Interviewer: The target is a YCII-related domain-containing protein from Bacillales, or possibly one domain of it: MEQLEFLAIGKAKRENWLATMTPEEKAIMGKHLEYVRQMYAEGKVVLSGPCLDGAYGIIIYKAESAEDAQKFFENDPAVQTGVMDVELHPFKVGVMEGR

The starting binder is an antibody Fv, with each chain numbered sequentially: VH: EVQLVQSGAEVKKPGESLKISCKGSGYDSNIFNIGWVRQMPGKGLEWMGMIIVVDSDTRYSPSFQGQVTISADKSITTAYLQWSSLKASDTAMYYCARVVAPAESGFEFPWGQGTLVTVSS VL: DIVMTQTPLSSPVTLGQPASISCRSSQSLVQPLGNNYLSWLQQRPGQPPRLLIYKASYRASGVPDRFSGSGAGTDFTLKISRVEAEDVGVYYCMQLLNRPGTFGGGTKVEIK

The two are predicted to dock like this:
Amino acid sequence: MEQLEFLAIGKAKRENWLATMTPEEKAIMGKHLEYVRQMYAEGKVVLSGPCLDGAYGIIIYKAESAEDAQKFFENDPAVQTGVMDVELHPFKVGVMEGR
Amino acid sequence: EVQLVQSGAEVKKPGESLKISCKGSGYDSNIFNIGWVRQMPGKGLEWMGMIIVVDSDTRYSPSFQGQVTISADKSITTAYLQWSSLKASDTAMYYCARVVAPAESGFEFPWGQGTLVTVSS
Amino acid sequence: DIVMTQTPLSSPVTLGQPASISCRSSQSLVQPLGNNYLSWLQQRPGQPPRLLIYKASYRASGVPDRFSGSGAGTDFTLKISRVEAEDVGVYYCMQLLNRPGTFGGGTKVEIK
Repeated sequence: MEQLEFLAIGKAKRENWLATMTPEEKAIMGKHLEYVRQMYAEGKVVLSGPCLDGAYGIIIYKAESAEDAQKFFENDPAVQTGVMDVELHPFKVGVMEGR
Repeated sequence: EVQLVQSGAEVKKPGESLKISCKGSGYDSNIFNIGWVRQMPGKGLEWMGMIIVVDSDTRYSPSFQGQVTISADKSITTAYLQWSSLKASDTAMYYCARVVAPAESGFEFPWGQGTLVTVSS
Repeated sequence: DIVMTQTPLSSPVTLGQPASISCRSSQSLVQPLGNNYLSWLQQRPGQPPRLLIYKASYRASGVPDRFSGSGAGTDFTLKISRVEAEDVGVYYCMQLLNRPGTFGGGTKVEIK
């Protein structure tokens, strides 16, 4: 079975978001991190990480179809709450260390 | 099960203020995002605006910008639609509906039962 | 602003016969992964609207399989394969690409 790859992007909705997150936003981002770690443990994530300046973060999903990738994306608490401006794109990993 | 229950019918005079409500049950308060829809008598549906409650990001359709105020109290999972000064042309049925962030397609449904607002001299 | 145009405005139908409703958007409703952000709603007389179809072709929970949605991009169709008395009402298409969204003008389905 061929696996397809998809890029999810989560962008900050305001300037200085990292430094000005409310406790509620921090709690949502905690649930987001838990979700991503679970998806990684299930073999559905190639890599994930935030920009350290808080501008955005990425997840590269593995999925058998665009429909499955859309479901993975939509189940993310950060997507569901609207805490970030989000995008999902078809993607192909061109170069990755250890491949 | 997710449900939306709206406040009761209102009969008002022009110039009066009004705040109607839409209470959700079965929701996580952090995903309680609500849009408001107007249906004038015998007419179609019109989106008025919506609110993303986590950061109070409120978005209005152009014809409703400045005409109404949309707000929410997420501690009681309730959204509001307010007029500071009603006009006879505000006579309509008003619905609330669940609205999701752009990526949560297919779940903008349930709708509230509607609140009839009648504004007459 | 994405303008949604429905045809016909009225669709009188004999019980048991098919009905077909067209919706056209002023802009493509497709997302990068190929989903079309187009919904169909039903409003029976005296009732709030309810979801019938989402993402152009997916039936909402509890919607009979005589309802089907098709189309992509800017042109979409709702079909009722055999109209029943309970299908009387107004049907709306709705775009969800630009939020809060916009509705088509509605199509009244009635029994003749």

Where do they meet?

Designer: All structures and binding outcomes here are computed predictions, with nothing measured in an assay. The site is largely helical. Heavy-chain CDR-H1 and CDR-H2 rest against target I28 and the stretch from Q80 to V83, while heavy-chain D55 and D57 form salt bridges with target K13. Light-chain L33 sits among target F6, A66, L88, H89 and P90, and light-chain K55 pairs with target E74.

Interviewer: The first variant combines heavy-chain N30L, A101L and E104Q. What happens?

Designer: N30, in CDR-H1, lies against target I28. In CDR-H3, A101 only grazes target V79, Q80 and G82, and E104 has no lasting contact. Together the mutations are predicted to strengthen binding, so this becomes the working design. L30 reaches target A27 as well as I28, and Q104 stays unengaged. L101 packs against target Q80 and forms a hydrogen bond with it, backbone to backbone. Heavy-chain N33 and V100 also engage that glutamine. A better fit around it may explain the gain, though no mutation is isolated here.

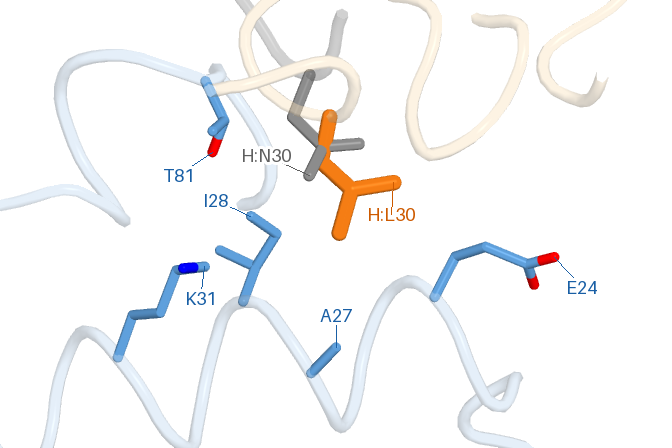
Heavy-chain N30L near target A27 and I28, with the old side chain gray, the new one orange and target residues blue. In every panel, a dashed line is a polar contact in that particular model; a bond that most other predictions lack is treated as absent in the text.

Interviewer: What about heavy-chain D57T with P102S?

Designer: D57, in CDR-H2, makes a salt bridge with target K13, and P102, in CDR-H3, rests on target E74 and V79. This variant is predicted to bind far more weakly and is set aside. It has no reliable pose to inspect. Losing either the charge pair or proline's rigidity could be responsible.

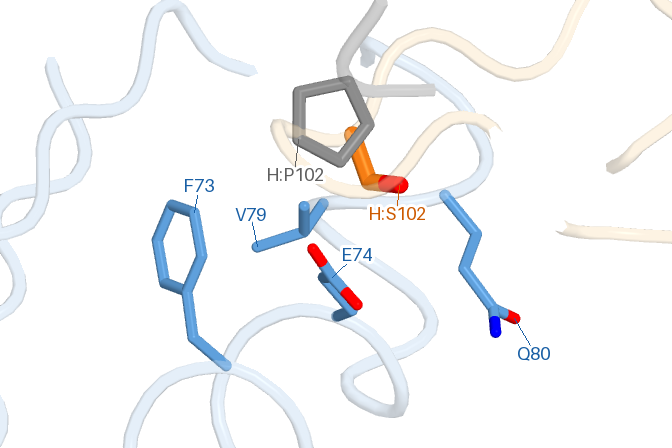
Heavy-chain P102S, overlaid on the working design's pose, near target E74 and V79.

Interviewer: And heavy-chain L101N alone?

Designer: L101 holds target Q80 through packing and its backbone hydrogen bond. The swap is expected to hurt, so leucine stays. Asparagine merely brushes target V79, G82 and M84, and both it and heavy-chain N33 lack the hydrogen bonds to target Q80. Since asparagine is close to leucine in size, leucine's nonpolar character probably helps seat the loop.

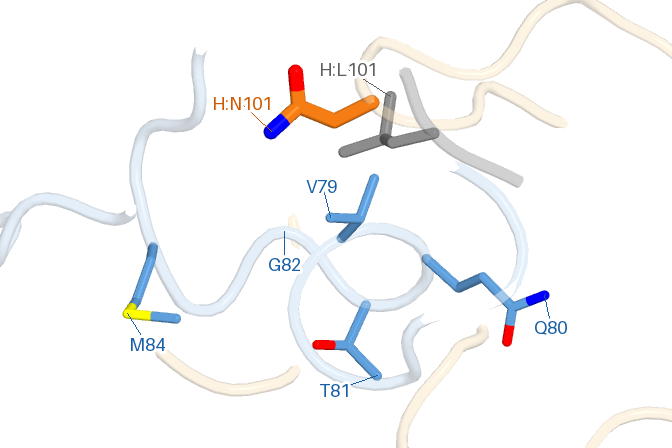
Heavy-chain L101N beside target V79, Q80, G82 and M84.

Interviewer: How does heavy-chain L30N with light-chain N35T fare?

Designer: Heavy-chain L30 touches target A27 and I28, while light-chain N35, in CDR-L1, touches target Q70. The pair is expected to help, and both enter the working design. T35 keeps the packing and adds a hydrogen bond to target Q70. The restored N30 only skims target I28, and heavy-chain N33 loses a hydrogen bond to the backbone of target T81. The new threonine bond is a plausible reason, but the two mutations' effects cannot be separated.

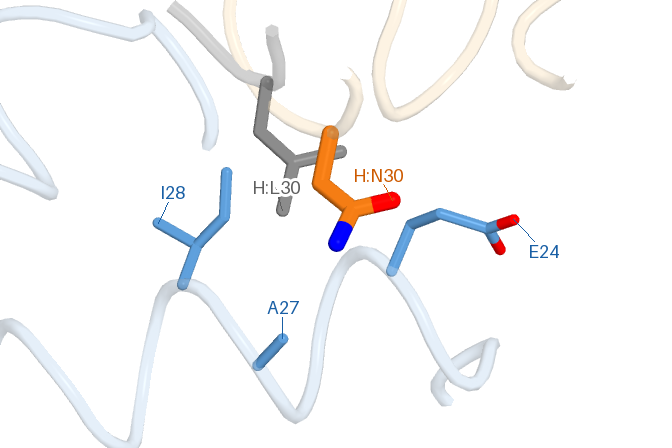
Heavy-chain L30N with target E24, A27 and I28.

Interviewer: What do heavy-chain D57Q and P102F do?

Designer: They replace the aspartate paired with target K13 and the proline against target E74 and V79. That is predicted to weaken binding greatly, and neither is kept. The pose is too uncertain to read. Glutamine, like threonine, lacks the negative charge, and phenylalanine, like serine, frees the backbone. Both variants change both positions, so which matters more remains open.

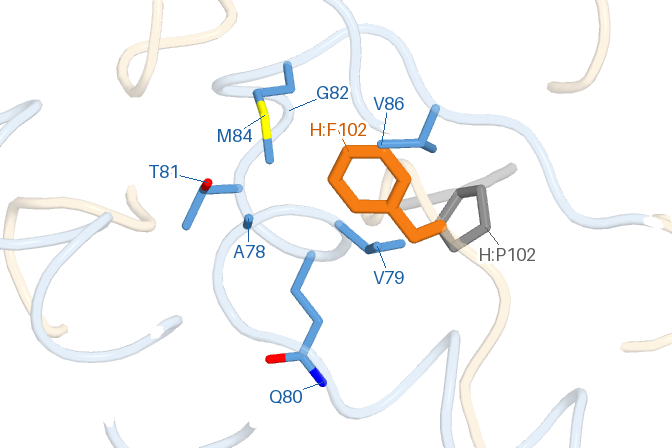
Heavy-chain P102F, overlaid on the working design's pose, near target V79, Q80 and M84.

Interviewer: Next is heavy-chain I52L.

Designer: I52, in CDR-H2, lies against target G82. With leucine, the antibody is predicted to bind much more tightly, and this becomes the working design. L52 touches the same glycine, so its own contacts do not explain the gain. Elsewhere, heavy-chain N30, V54 and F107 pick up target K31, T81 and E74, respectively. Moving the side chain's branch away from the backbone may let the surrounding loops settle closer.

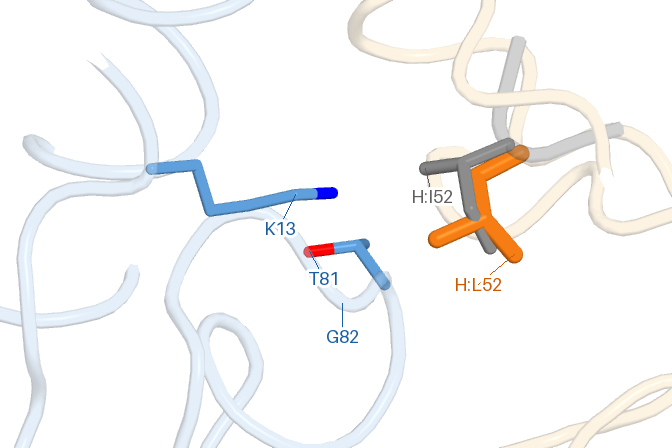
Heavy-chain I52L with target K13, T81 and G82.

Interviewer: What follows from heavy-chain L101G with light-chain Y58R?

Designer: Heavy-chain L101 grips target Q80, and light-chain Y58, in CDR-L2, hydrogen-bonds to target E67. The combination is expected to hurt badly and is dropped. G101 makes only glancing contact with target V79 and Q80. Salt bridges appear between light-chain R58 and target E67, and between heavy-chain D28 and target K31, but they apparently cannot offset a looser CDR-H3.

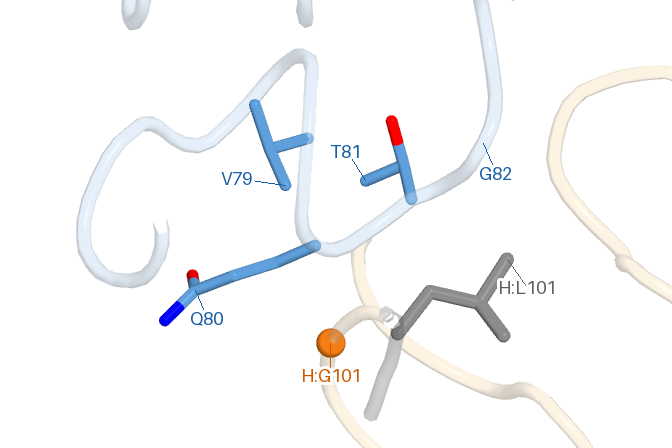
Heavy-chain L101G beside target V79, Q80, T81 and G82.

Interviewer: And heavy-chain N30Y plus N33K?

Designer: N30 now touches target I28 and K31, while N33, also in CDR-H1, hydrogen-bonds to the backbone of target Q80. Much weaker binding is predicted, so the working design stands. No dependable pose emerges. A long, charged lysine may be unable to replace asparagine's short hydrogen bond, though the bulky tyrosine could contribute too.

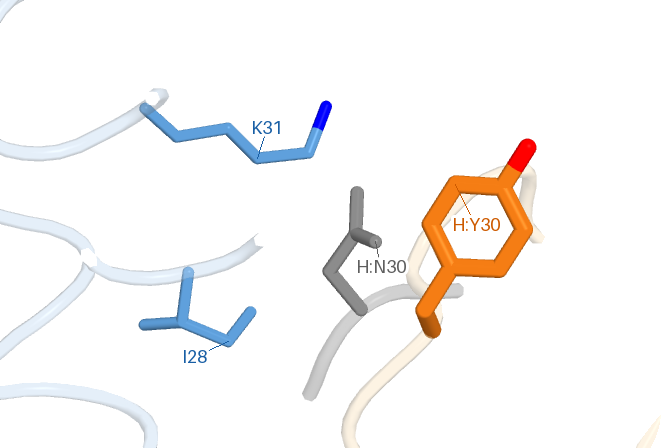
Heavy-chain N30Y, overlaid on the working design's pose, near target I28 and K31.

Interviewer: What about heavy-chain I31P?

Designer: I31, in CDR-H1, leans on target Q80 and T81. Predicted binding is about the same, and isoleucine stays. Proline touches target I28 instead, while heavy-chain N30 loses target K31. One nonpolar contact seems able to stand in for another here.

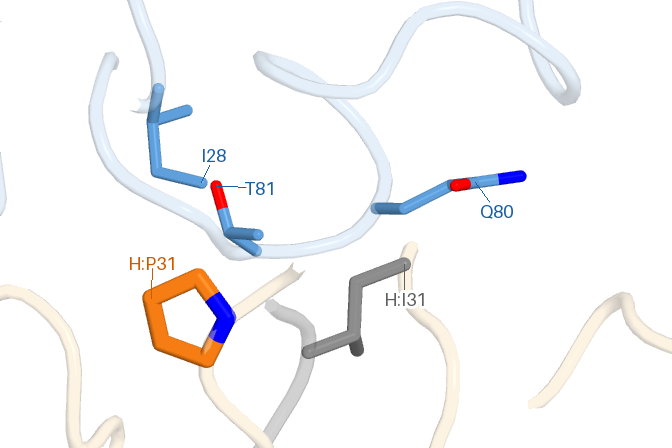
Heavy-chain I31P with target I28, Q80 and T81.

Interviewer: How does light-chain Y58H compare?

Designer: The tyrosine offers a hydrogen bond to target E67. Replacing it is expected to make little difference, and the mutation is not carried forward. The shorter histidine hardly reaches that glutamate, which suggests the bond adds little, perhaps because water competes for both partners.

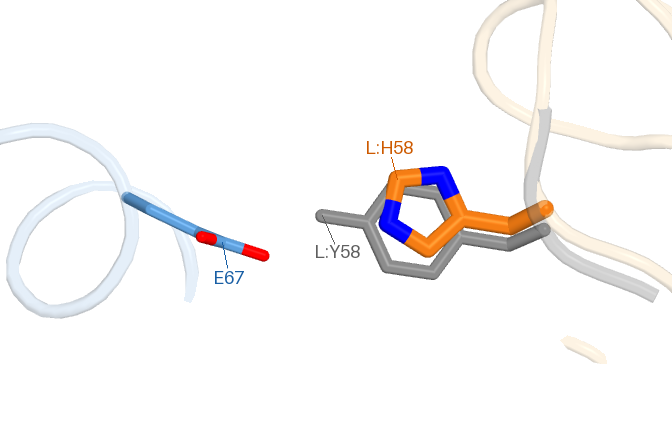
Light-chain Y58H beside target E67.

Interviewer: What happens with heavy-chain N33F?

Designer: N33 makes the hydrogen bond to the backbone of target Q80. Phenylalanine is predicted to weaken binding sharply and is rejected. Without a trustworthy pose the reason is an inference, but the ring cannot make that bond and may crowd the target. Together with the lysine variant, this points to a need for a small polar residue.

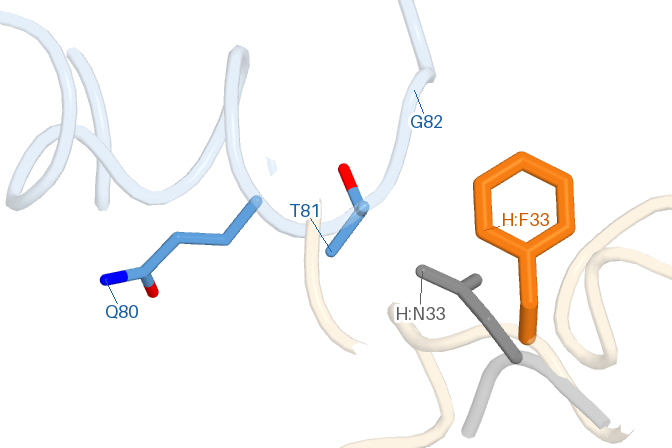
Heavy-chain N33F, overlaid on the working design's pose, near target Q80, T81 and G82.

Interviewer: And light-chain L33F?

Designer: This CDR-L1 leucine nestles among target F6, A66, A69, L88, H89 and P90. The variant is predicted to bind much more weakly, so leucine remains. Phenylalanine keeps only target L88. Light-chain T35 also loses its hydrogen bond to target Q70, and heavy-chain F107 leaves target E74. The ring is hydrophobic but probably does not fit the pocket, which disturbs contacts beyond it.

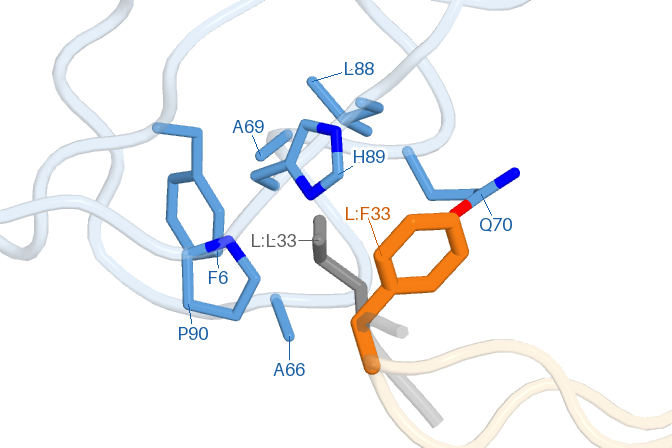
Light-chain L33F with target F6, A66, A69, L88, H89 and P90.

Interviewer: What does heavy-chain N30P do?

Designer: N30 rests against target I28 and K31. Proline leaves predicted binding essentially unchanged and is not adopted. It keeps target I28 and loses K31. As with heavy-chain I31P, the contact with that lysine looks dispensable.

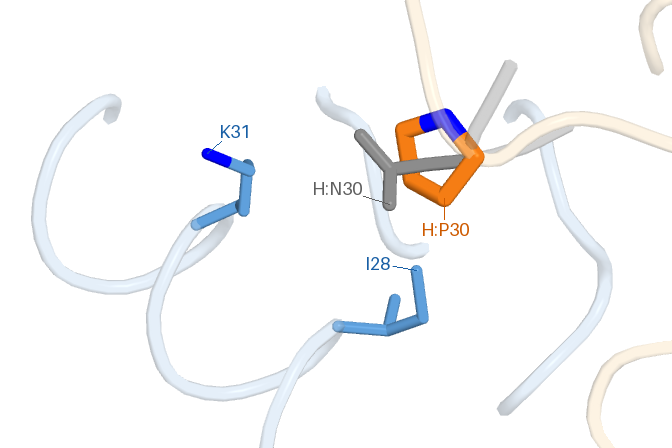
Heavy-chain N30P beside target I28 and K31.

Interviewer: How about heavy-chain N30Q and V54A together with light-chain L33R?

Designer: Heavy-chain N30 touches target I28 and K31, and heavy-chain V54, in CDR-H2, touches target E25, I28, T81 and V83. Light-chain L33 fills the pocket by target F6 and L88. The trio is expected to hurt severely, and none is retained. The pose is unresolved. Putting a charge in a mostly nonpolar pocket is a likely cost, as is trimming the valine, but the blame cannot be divided.

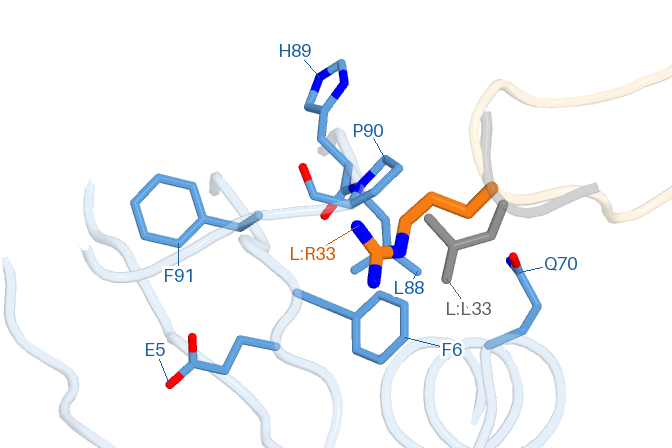
Light-chain L33R, overlaid on the working design's pose, near target F6, L88, H89 and P90.

Interviewer: What about heavy-chain L101T?

Designer: L101 supplies packing and a backbone hydrogen bond at target Q80. Threonine is predicted to weaken binding greatly, so the working design keeps leucine. T101 just grazes target V79, Q80 and G82, while heavy-chain V100 loses target Q80 and heavy-chain P102 loses target E74. Alanine, asparagine, glycine and threonine all lack the backbone bond, suggesting that it depends on a side chain that holds the loop in place.

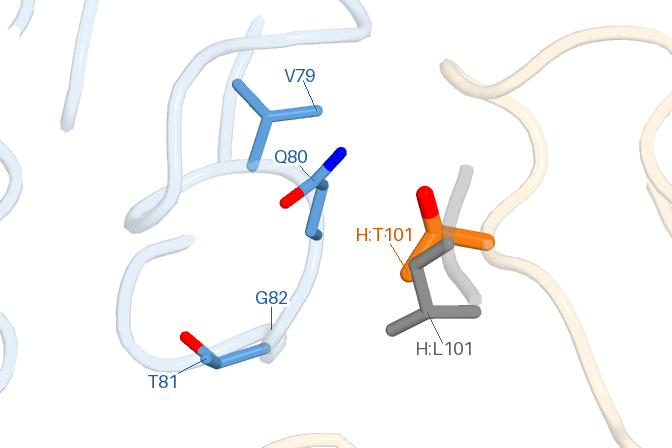
Heavy-chain L101T with target V79, Q80, T81 and G82.

Interviewer: And heavy-chain V54W with S105R?

Designer: V54 sits among target E25, I28, T81 and V83, and S105, in CDR-H3, touches target E74. This variant is predicted to bind far more weakly and is set aside. Tryptophan keeps valine's partners and hydrogen-bonds to the backbone of target T81, while arginine hydrogen-bonds to target N75. Heavy-chain D28 gains a salt bridge with target K31 as heavy-chain N30 lets go of it. The contacts do not clearly explain so large a drop. Bulk may strain the fit, and heavy-chain positions 105 and 107 both lose target E74.

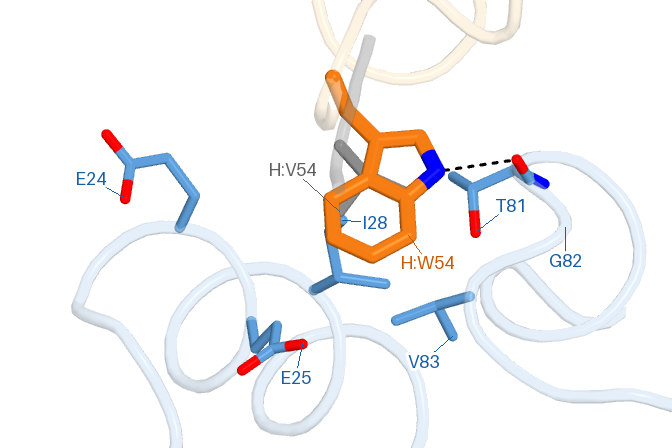
Heavy-chain V54W among target E25, I28, T81 and V83.

Interviewer: Which design comes out best overall?

Designer: It is the working design with heavy-chain I52L, A101L and E104Q and light-chain N35T, with heavy-chain position 30 back at asparagine. It is predicted to bind much more tightly than the start, and its interface is modelled with confidence. Its sequence is: VH: EVQLVQSGAEVKKPGESLKISCKGSGYDSNIFNIGWVRQMPGKGLEWMGMILVVDSDTRYSPSFQGQVTISADKSITTAYLQWSSLKASDTAMYYCARVVLPAQSGFEFPWGQGTLVTVSS VL: DIVMTQTPLSSPVTLGQPASISCRSSQSLVQPLGTNYLSWLQQRPGQPPRLLIYKASYRASGVPDRFSGSGAGTDFTLKISRVEAEDVGVYYCMQLLNRPGTFGGGTKVEIK

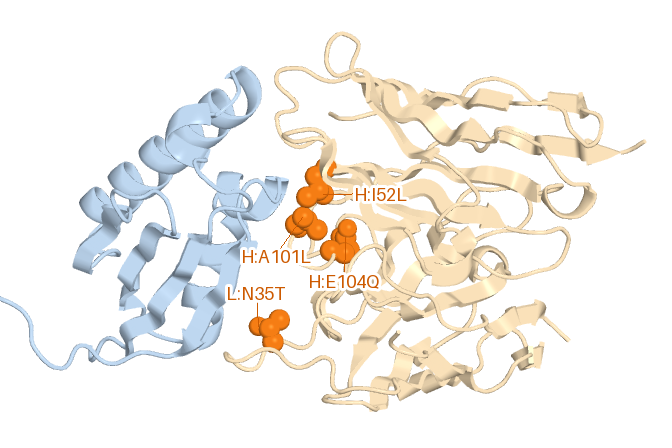
The whole final complex, with the target pale blue, the binder pale orange and side chains that differ from the start as orange spheres.

Interviewer: What does this target want from a binder?

Designer: The predictions favor a close fit around target Q80 to G82. That means leucine at heavy-chain 101, a small hydrogen-bonding asparagine at heavy-chain 33, and leucine over isoleucine at heavy-chain 52. They also favor leucine at light-chain 33, in the pocket by target F6 and L88.

With less certainty, because these positions change only alongside others, they favor threonine at light-chain 35 for target Q70, an acid at heavy-chain 57 for target K13, and compact heavy-chain V54, P102 and S105. Heavy-chain 30 and 31 each tolerate proline, and light-chain 58 tolerates histidine.

They argue against small or polar residues at heavy-chain 101 and phenylalanine at position 33 of either chain, and probably against long, charged residues at those two positions as well. An added salt bridge or hydrogen bond is not expected to help when it costs the existing fit.